Side-chain substitutions in a nanobody designed against LprG

The target was the lipoprotein LprG from Asanoa hainanensis, possibly a single domain of it. Its site combined several strands and neighbouring loops with helical segments, one near the C-terminus.

Target sequence: MQDSVKLVYAERAFTMEVRLRLDGDLVSRVTVDTDLDADAMQGTMESADGKTRMVRIGDEVFVASDPKKQNAWLRIDLDKLSATSPLRASLDVNAQWGILAGLVSIDEQAGVLYGGTVDLKKAVDAATSASEKAALQRVADFAQNPSAVPLSADLDLAGRLVRMSYTVQTTEGEVYTSLTVTAPAKLSIKAPNPRSVTEATAAHYRLL

Starting nanobody sequence: EVQLVESGGGLVQAGGSLRLSCVASGIKSNMFAMAWYRQPPGNERDWVATIFVITKDYADSVKGRFTVSRDNAKNTLYLQMNSLEPEDTATYYCWDILRDIWGQGTLVTVSS

Modelled complex:
């Protein structure tokens, strides 16, 4: 699996879509385009009824409010976020792959289809950044059975990881996370108009 | 324009319970990152609870007594407050963190 993840990064641009379901109901869909050479990201976070847009360029993060509120981009300085910030973790692509470091078993099931089991404590211990470690720890704390999380992974014909999913049982219900990786169309990621930007406050930095 | 409206405040005796509601009006809010704050009389706003997607976090002073939850179908954020004490007396506000939108507040008074 580590070599399959390296092939994702060898594509200097990629799109990741993360879907989260609670007891089968779609809670969120996050779609992020990443351009590694430009050090930039753009994306959306959706529910059935609404969409929030995001752009990151270097250390500047911009989050749009309601689509009808045209002057409401919030600018967040990534360097002011705590090392364990949930937002920092969301912007860290490694946080999505970090669960794979906890694999205790994985077996080919049908060609490029793999099934396995993850120990979340092993994944937490293997984390390479504070934000990745904090994100994995939140999943481990939430899980009722953190030592045995079922995981599926799909590769393309080149061996690149293109889909991953896992199921966590929690006191709030069954949480199913699925991630897909695709090649984006040509990317041109740009900061929003400065006239449309409001600065994040101390309250934002305390919670984000 | 999206607005947040809190309700469910009122007068309650110590040891009692209340459930606060925060409803987004206008176009339906994407309530992924929401918080409850409270402002005791004559004091600054204090953080109470956060819900980030499904992950919940609480101020130490309310852990075990308060529960934040969300009903996406109703576009409503809840704060269930149990075992209330006089020091919980405050105006309670909801906050859509990413949109930077605050509600107008709902007053909770806990009598001894």
């Amino acid at each position: 699996m580590q070599d399959s993840v390296k092939l994702v990064y060898a594509e200097r641009a990629f799109t990741m879509e993360v879907r989260l379901r609670l007891d089968g109901d779609l809670v969120s869909r996050v779609t992020v385009d990443t351009d590694l050479d430009a050090d930039a990201m753009q994306g959306t976070m959706e529910s059935a009824d609404g969409k929030t847009r995001m752009v990151r360029i270097g250390d500047e993060v911009f989050v749009a409010s309601d689509p009808k509120k045209q002057n409401a981009w919030l600018r967040i300085d990534l360097d002011k976020l705590s090392a364990t910030s949930p937002l920092r973790a969301s912007l860290d692509v490694n946080a999505q792959w970090g669960i794979l470091a906890g694999l205790v078993s994985i077996d080919e099931q049908a060609g490029v289809l793999y099934g396995g089991t993850v120990d979340l404590k092993k994944a937490v211990d293997a984390a390479t950044s504070a934000s990745e470690k904090a994100a994995l720890q939140r999943v481990a704390d939430f899980a009722q059975n953190p030592s045995a999380v079922p995981l599926s992974a799909d590769l393309d014909l080149a061996g690149r990881l293109v889909r991953m999913s896992y199921t966590v049982q929690t006191t709030e219900g069954e949480v199913y996370t699925s991630l897909t990786v695709t090649a984006p169309a040509k990317l041109s990621i740009k900061a929003p108009n400065p006239r449309s930007v409001t600065e994040a406050t101390a309250a934002h930095y305390r919670l984000l | 324009e999206v607005q947040l409206v809190e309700s469910g405040g009122g007068l309650v005796q110590a040891g009692g319970s209340l459930r606060l509601s925060c409803v987004a009006s206008g176009i339906k809010s994407n309530m992924f990152a929401m918080a409850w704050y409270r402002q005791p009389p004559g004091n600054e706003r204090d953080w109470v609870a956060t819900i980030f997607v499904i992950t919940k976090d609480y101020a130490d002073s309310v852990k075990g007594r308060f529960t934040v939850s969300r009903d996406n179908a109703k576009n409503t954020l809840y704060l269930q407050m149990n075992s209330l004490e006089p020091e919980d007396t405050a105006t309670y506000y909801c906050w859509d963190i990413l949109r930077d939108i605050w509600g107008q507040g709902t007053l909770v008074t806990v009598s001894s």

Residues are numbered sequentially along each chain, without an antibody numbering scheme. The structures were computed, and every effect on binding was judged from how a prediction model rated the interface, with nothing measured.

At the start, the nanobody's CDR1 loop lay against the target's residues 45 to 50, while CDR2 reached the target's Leu20, Pro86, Phe142, Glu172 and Val175. CDR3 and the framework's Tyr37 and Trp47 met the target's C-terminal helix. Each step altered the best design so far, called the reference, and was compared with it. Substituted residues always belong to the nanobody, and their contact partners to the target.

The first step combined Asn30Tyr in CDR1 with Ile54Val in CDR2. Asn30 had rested on the target's Gly50, and Ile54 on Leu20, Phe142 and Val175. The pair was predicted to be very harmful and was dropped. No reliable binding pose emerged. Tyrosine may have crowded the target loop, or the shorter valine may have fallen short of its hydrophobic partners.

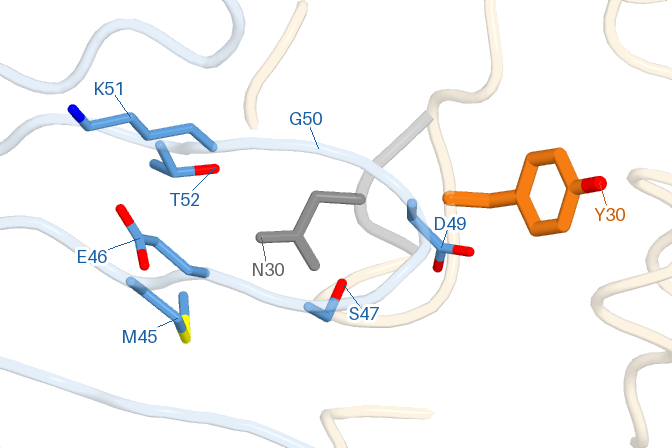
Asn30Tyr beside the target's Ser47, Asp49 and Gly50, with the old side chain gray, the new one orange and target residues blue. Each close-up shows one of several predicted models, with close polar atoms joined by dashes; the discussion ignores those that don't recur across predictions.

Next came Phe52Tyr and Val53Gly, both in CDR2. Phe52 had packed against the target's Pro86, while Val53 grazed Leu20, Val27 and Ser28. The calculation strongly disfavored this variant, and the reference stayed. The complex could not be modelled with confidence. Glycine may have loosened the loop, though its effect could not be separated from the tyrosine's.

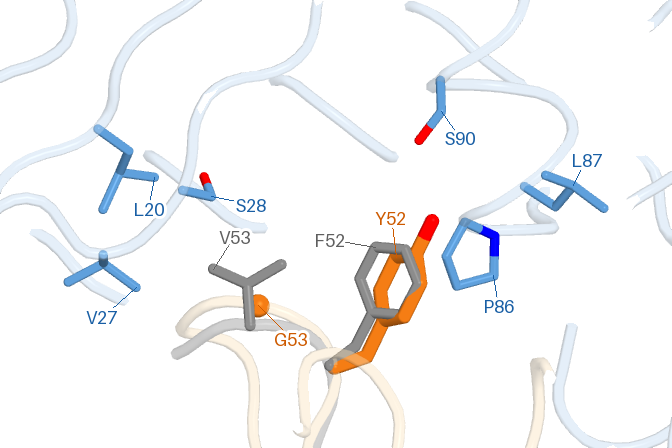
Phe52Tyr and Val53Gly, overlaid on the reference pose, near the target's Ser28, Pro86 and Ser90.

Thr55Ile changed a CDR2 residue with no consistent target contact. It was predicted to boost binding and became the reference. Ile55 packed against the target's Arg138, while the nanobody's Phe32 gained Val30 and its Phe52 gained Leu87 and Leu208. Arginine has a hydrocarbon stem beneath its charged tip, which probably suited the larger, nonpolar isoleucine.

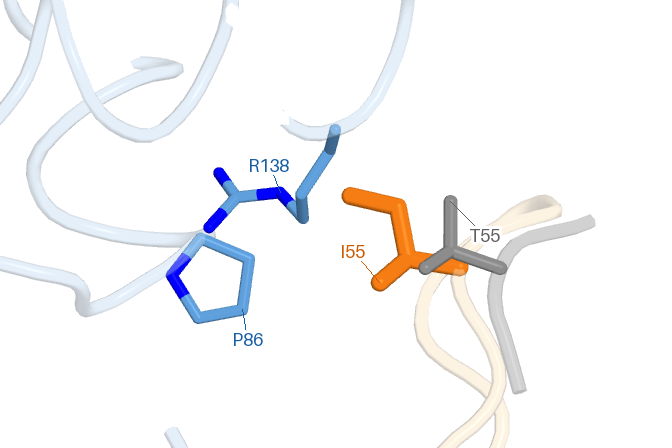
Thr55Ile with the target's Pro86 and Arg138.

The following step paired Phe32Trp with Val53His. Phe32, in CDR1, had sat against the target's Val30, Met45 and Ser47, and Val53 made only glancing contacts. The calculation disfavored the pair, so neither was kept. Trp32 met Met45 and Thr52, and His53 hydrogen-bonded to Ser28, but the pose shifted and the nanobody's Phe52 left the target's Pro86. Two larger side chains may have been too much to accommodate.

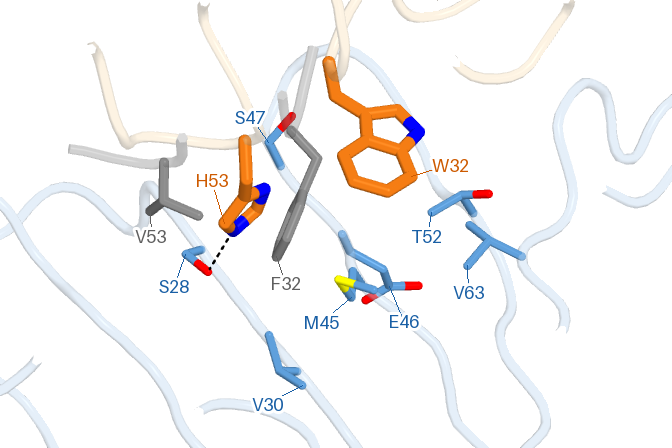
Phe32Trp and Val53His among the target's Ser28, Val30, Met45 and Thr52.

Ser29Gly and Thr50Ile altered two lightly engaged residues: Ser29 brushed the target's Ser47 and Gly50, and Thr50, in CDR2, brushed Leu207. Together they were predicted to diminish binding and were discarded. Ile50 packed on Leu207, but contacts with the target's Val30, Met45 backbone and Leu87 were lost elsewhere. A more flexible CDR1 could have outweighed the added packing.

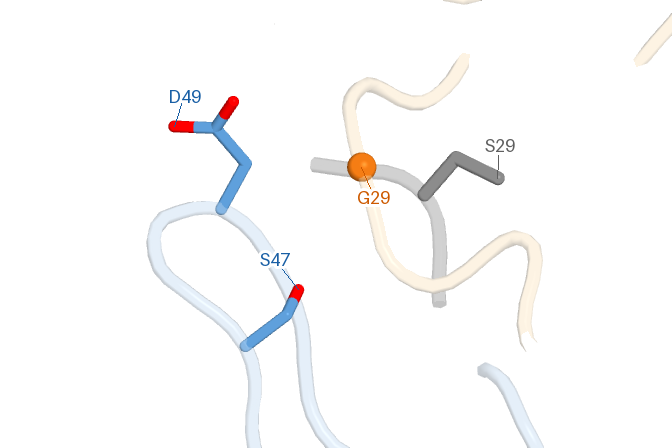
Ser29Gly near the target's Ser47 and Asp49.

Met31Arg and Phe32Leu changed adjacent CDR1 residues. Met31 had only skimmed the target's Ser47, whereas Phe32 packed on Val30, Met45 and Ser47. The combination was predicted to be severely harmful and was rejected. Arg31 found no lasting partner, Leu32 merely grazed Ser47, and the pose moved. Losing the broad aromatic face plausibly contributed.

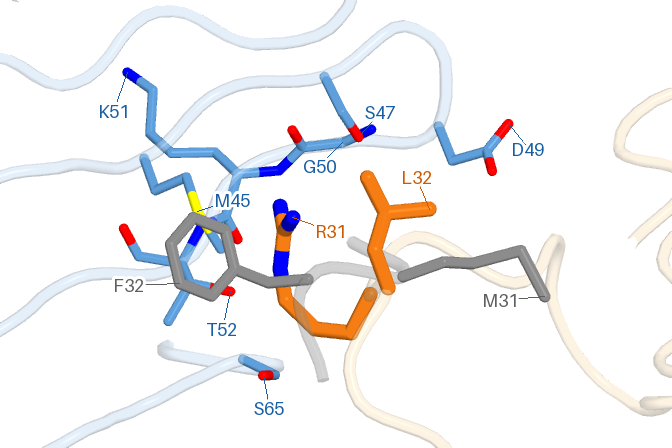
Met31Arg and Phe32Leu near the target's Met45 and Ser47.

Ile54Thr was then tried with Arg99Tyr. Ile54 had packed on the target's Leu20 and Val175, while Arg99, in CDR3, hydrogen-bonded to Thr52 and lay against Ser65 and Pro67. The calculation strongly disfavored them, and the reference stood. No dependable pose was found. As with valine earlier, shortening residue 54 may have cost hydrophobic packing, but again a second substitution clouded the cause.

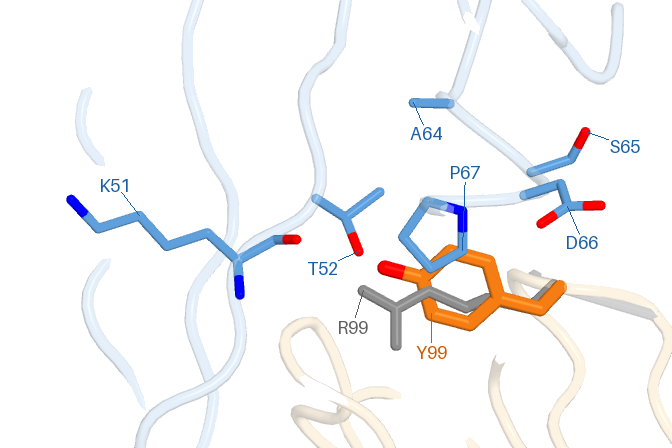
Arg99Tyr, overlaid on the reference pose, near the target's Thr52, Ser65 and Pro67.

Thr50Gln and Asp100Asn both faced the target's C-terminal helix, where Thr50 brushed Leu207 and Asp100, in CDR3, packed on His204. They were predicted to be harmless but brought no gain and were not retained. Gln50 reached Leu207 and Asn100 stayed on His204, while a shift in pose traded other contacts. The negative charge at position 100 therefore seemed dispensable.

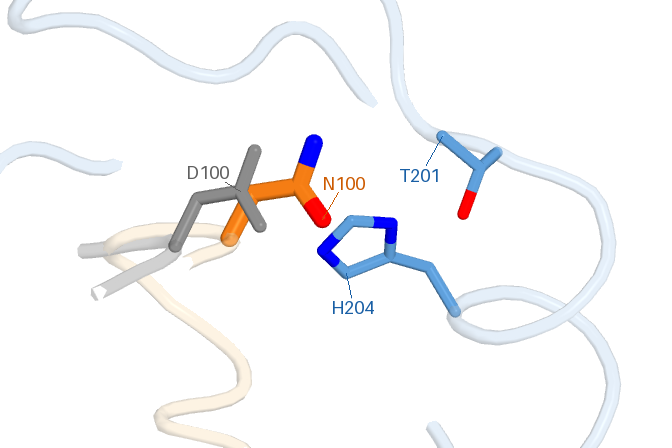
Asp100Asn beside the target's Thr201 and His204.

Another step joined Phe32Leu to Leu98Ser. Phe32 had contacted the target's Val30, Met45 and Ser47, and Leu98, in CDR3, contacted Val63 and Leu208. Binding was predicted to diminish sharply, so both were dropped. The variant had no convincing pose, probably because two hydrophobic contacts were pared back at once.

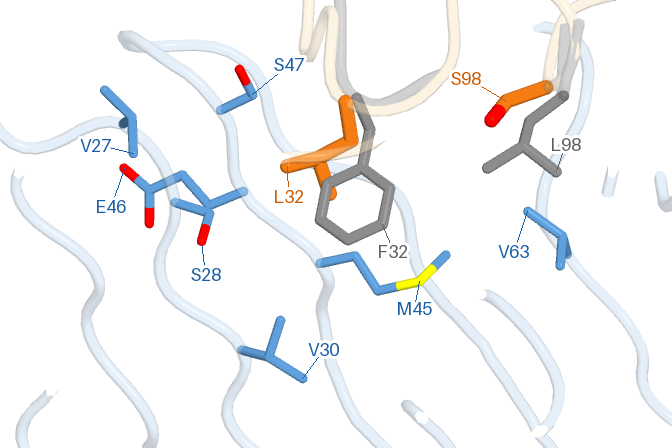
Phe32Leu and Leu98Ser, overlaid on the reference pose, near the target's Val30, Met45 and Val63.

Thr50Tyr and Phe52Tyr placed two tyrosines in CDR2. Thr50 had scarcely reached the target's Leu207, while Phe52 packed on Pro86, Leu87 and Leu208. The calculation favored the pair, which became the reference. Tyr50 packed on Leu207, and Tyr52 kept Pro86 and Leu87 while hydrogen-bonding to Ser90. Tyrosine's ring and hydroxyl appeared to suit this mixed surface, though neither substitution could be credited alone. Since Tyr52 was accepted here, suspicion for the second step fell on Val53Gly.

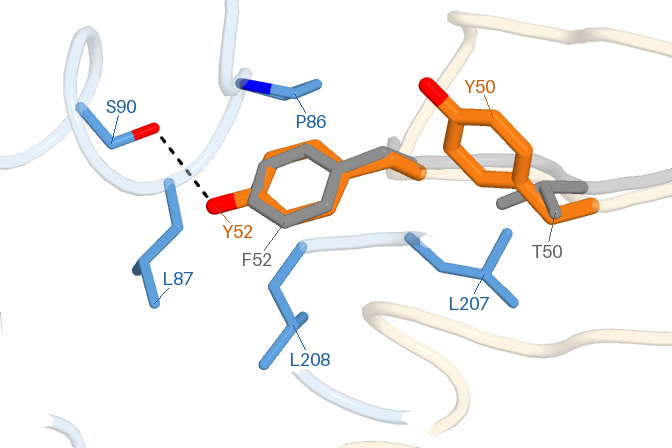
Thr50Tyr and Phe52Tyr with the target's Pro86, Leu87, Ser90 and Leu207.

Ala33Pro in CDR1 accompanied Leu98Arg. Ala33 had lightly touched the target's Leu208, and Leu98 packed on Val63 and Leu208. This pair was predicted to be very harmful and was set aside. No trustworthy pose remained. Arginine would have put a charge among nonpolar side chains, and proline may have strained the nanobody's backbone.

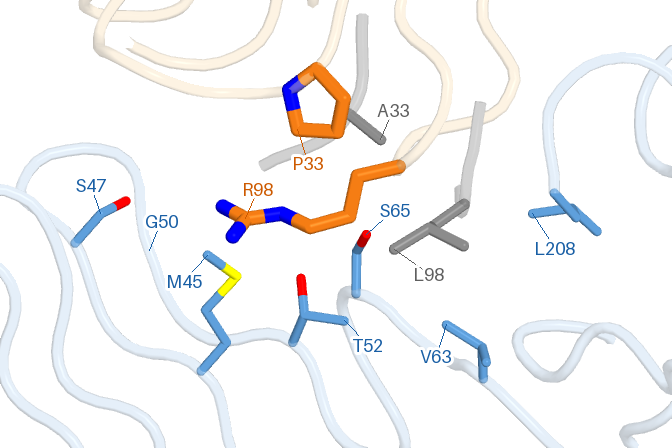
Ala33Pro and Leu98Arg near the target's Met45, Val63 and Leu208.

Asn30Ser was combined with Val53Asn. By now Asn30 hydrogen-bonded to the target's Met45 backbone, Ser47 and Thr52 and packed on Gly50 and Lys51, while Val53 rested on Ser28. The pair was predicted to be helpful and was carried forward. Ser30 kept the packing without those hydrogen bonds, and Asn53 hydrogen-bonded to Ser28. Histidine had made that bond too, so a compact side chain may have mattered as much as the bond itself.

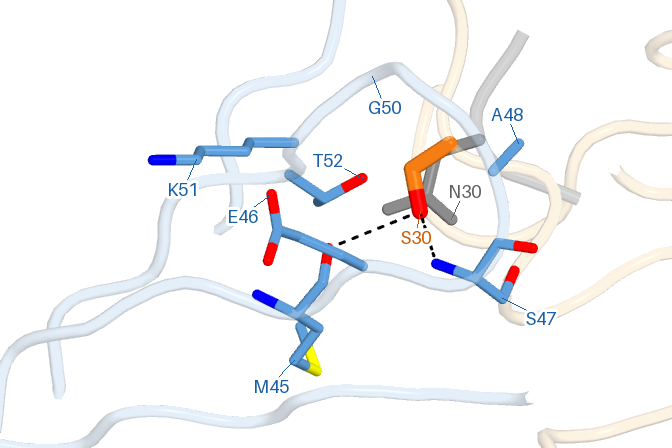
Asn30Ser beside the target's Ser47, Gly50, Lys51 and Thr52.

Met31Arg was then tested alone, where Met31 had formed a backbone hydrogen bond with the target's Ser47. The calculation strongly disfavored it, leaving the reference in place. Arg31 barely reached Ser47, and the bond was gone. A side-chain change cannot directly remove a backbone bond, so arginine probably disturbed how CDR1 sat.

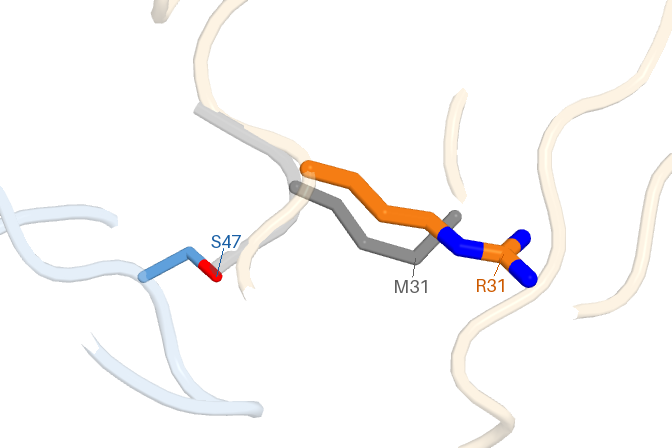
Met31Arg with the target's Ser47.

Lys28Thr replaced a CDR1 residue that packed on the target's Asp49. It was predicted to leave binding about unchanged and was not adopted. Thr28 contacted Asp49 and Gly50, and the nanobody's Ser29 gained a backbone hydrogen bond with Gly50. The positive charge apparently added little, despite its acidic neighbour.

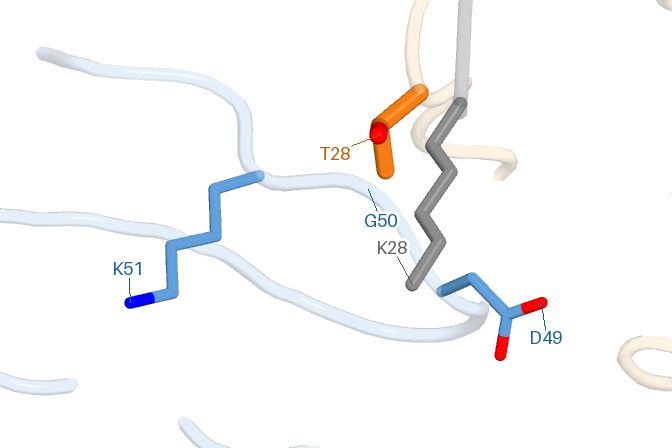
Lys28Thr near the target's Asp49, Gly50 and Lys51.

Phe32Leu returned on its own. Phe32 had been packing on the target's Ser28, Val30, Met45 and Ser47, with a backbone hydrogen bond to Ser47. The substitution was predicted to diminish binding greatly and was rejected. Leu32 retained only Met45, and the nanobody's Tyr52 lost Leu87 and Leu208. Hydrophobicity alone was evidently insufficient, and the ring probably helped seat the wider interface.

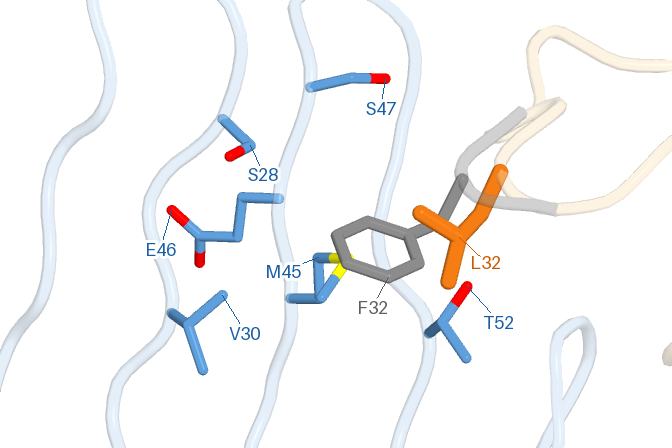
Phe32Leu among the target's Ser28, Val30, Met45 and Ser47.

Asp57Glu came with Arg99Gly. Asp57, in CDR2, had no regular target contact, while Arg99 hydrogen-bonded to the target's Lys51 backbone and packed on Ser65. The calculation favored this variant, making it the reference. Glu57 still had no steady partner and Gly99 hardly touched Ser65, but the nanobody's Ser29 gained a backbone hydrogen bond with Gly50 and its Met31 packed on Ala48. Removing arginine may have let CDR1 settle, although the contacts did not establish the cause.

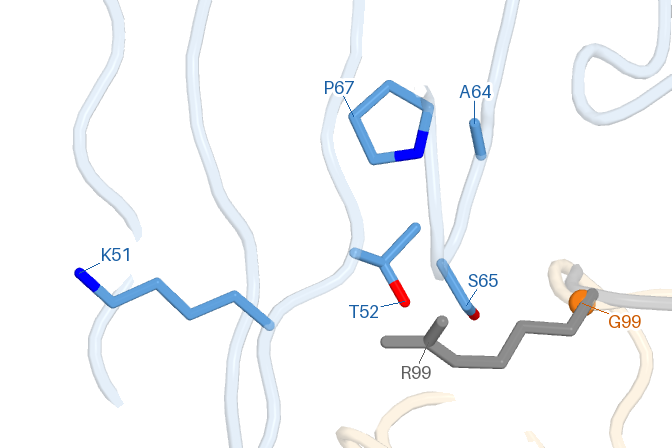
Arg99Gly near the target's Lys51, Thr52 and Ser65.

Lys28Tyr was paired with Asp96Thr. Lys28 had been grazing the target's Asp49, Gly50 and Lys51, and Asp96, in CDR3, had no consistent target contact. The pair was predicted to be highly harmful and was discarded. No credible pose resulted, which such slight contacts did not explain. Asp96 may have supported the loop's shape, or tyrosine may have been too bulky.

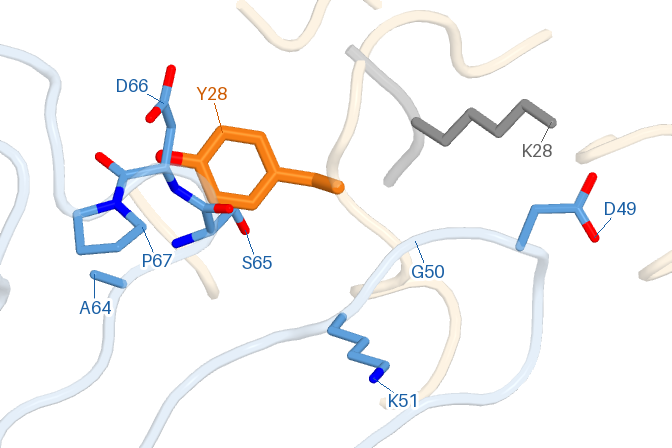
Lys28Tyr, overlaid on the reference pose, near the target's Asp49, Gly50 and Lys51.

The best design overall carried Asn30Ser, Thr50Tyr, Phe52Tyr, Val53Asn, Thr55Ile, Asp57Glu and Arg99Gly. The calculation favored it far above the starting nanobody and modelled its interface with confidence.

Final nanobody sequence: EVQLVESGGGLVQAGGSLRLSCVASGIKSSMFAMAWYRQPPGNERDWVAYIYNIIKEYADSVKGRFTVSRDNAKNTLYLQMNSLEPEDTATYYCWDILGDIWGQGTLVTVSS

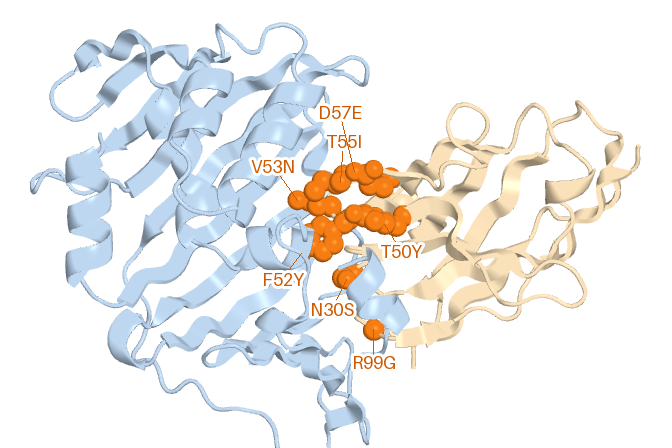
The final complex, with the target pale blue, the nanobody pale orange and side chains that differ from the start as orange spheres.

The predictions favored a binder that covered this target's hydrophobic patches with well-fitted side chains. The clearest cases were phenylalanine at position 32, against the target's Val30 and Met45, and isoleucine at 55, against Arg138. The nanobody's Ile54 and Leu98 also appeared worth keeping, though they were only changed in pairs. Its Tyr37, Trp47, Trp95 and Ile97, never varied, joined Tyr50 around the target's Leu207.

At the polar edges, the favored design had tyrosine at 52 for the target's Ser90, asparagine at 53 for Ser28, and a small serine at 30 where CDR1 hydrogen-bonded to the target's loop from Ser47 to Gly50. Charges at the nanobody's positions 28, 99 and 100 seemed unnecessary. The predictions argued most firmly against leucine at 32 and arginine at 31, and more tentatively against bulk at 30, glycine at 53, a shorter side chain at 54 and a polar or charged one at 98.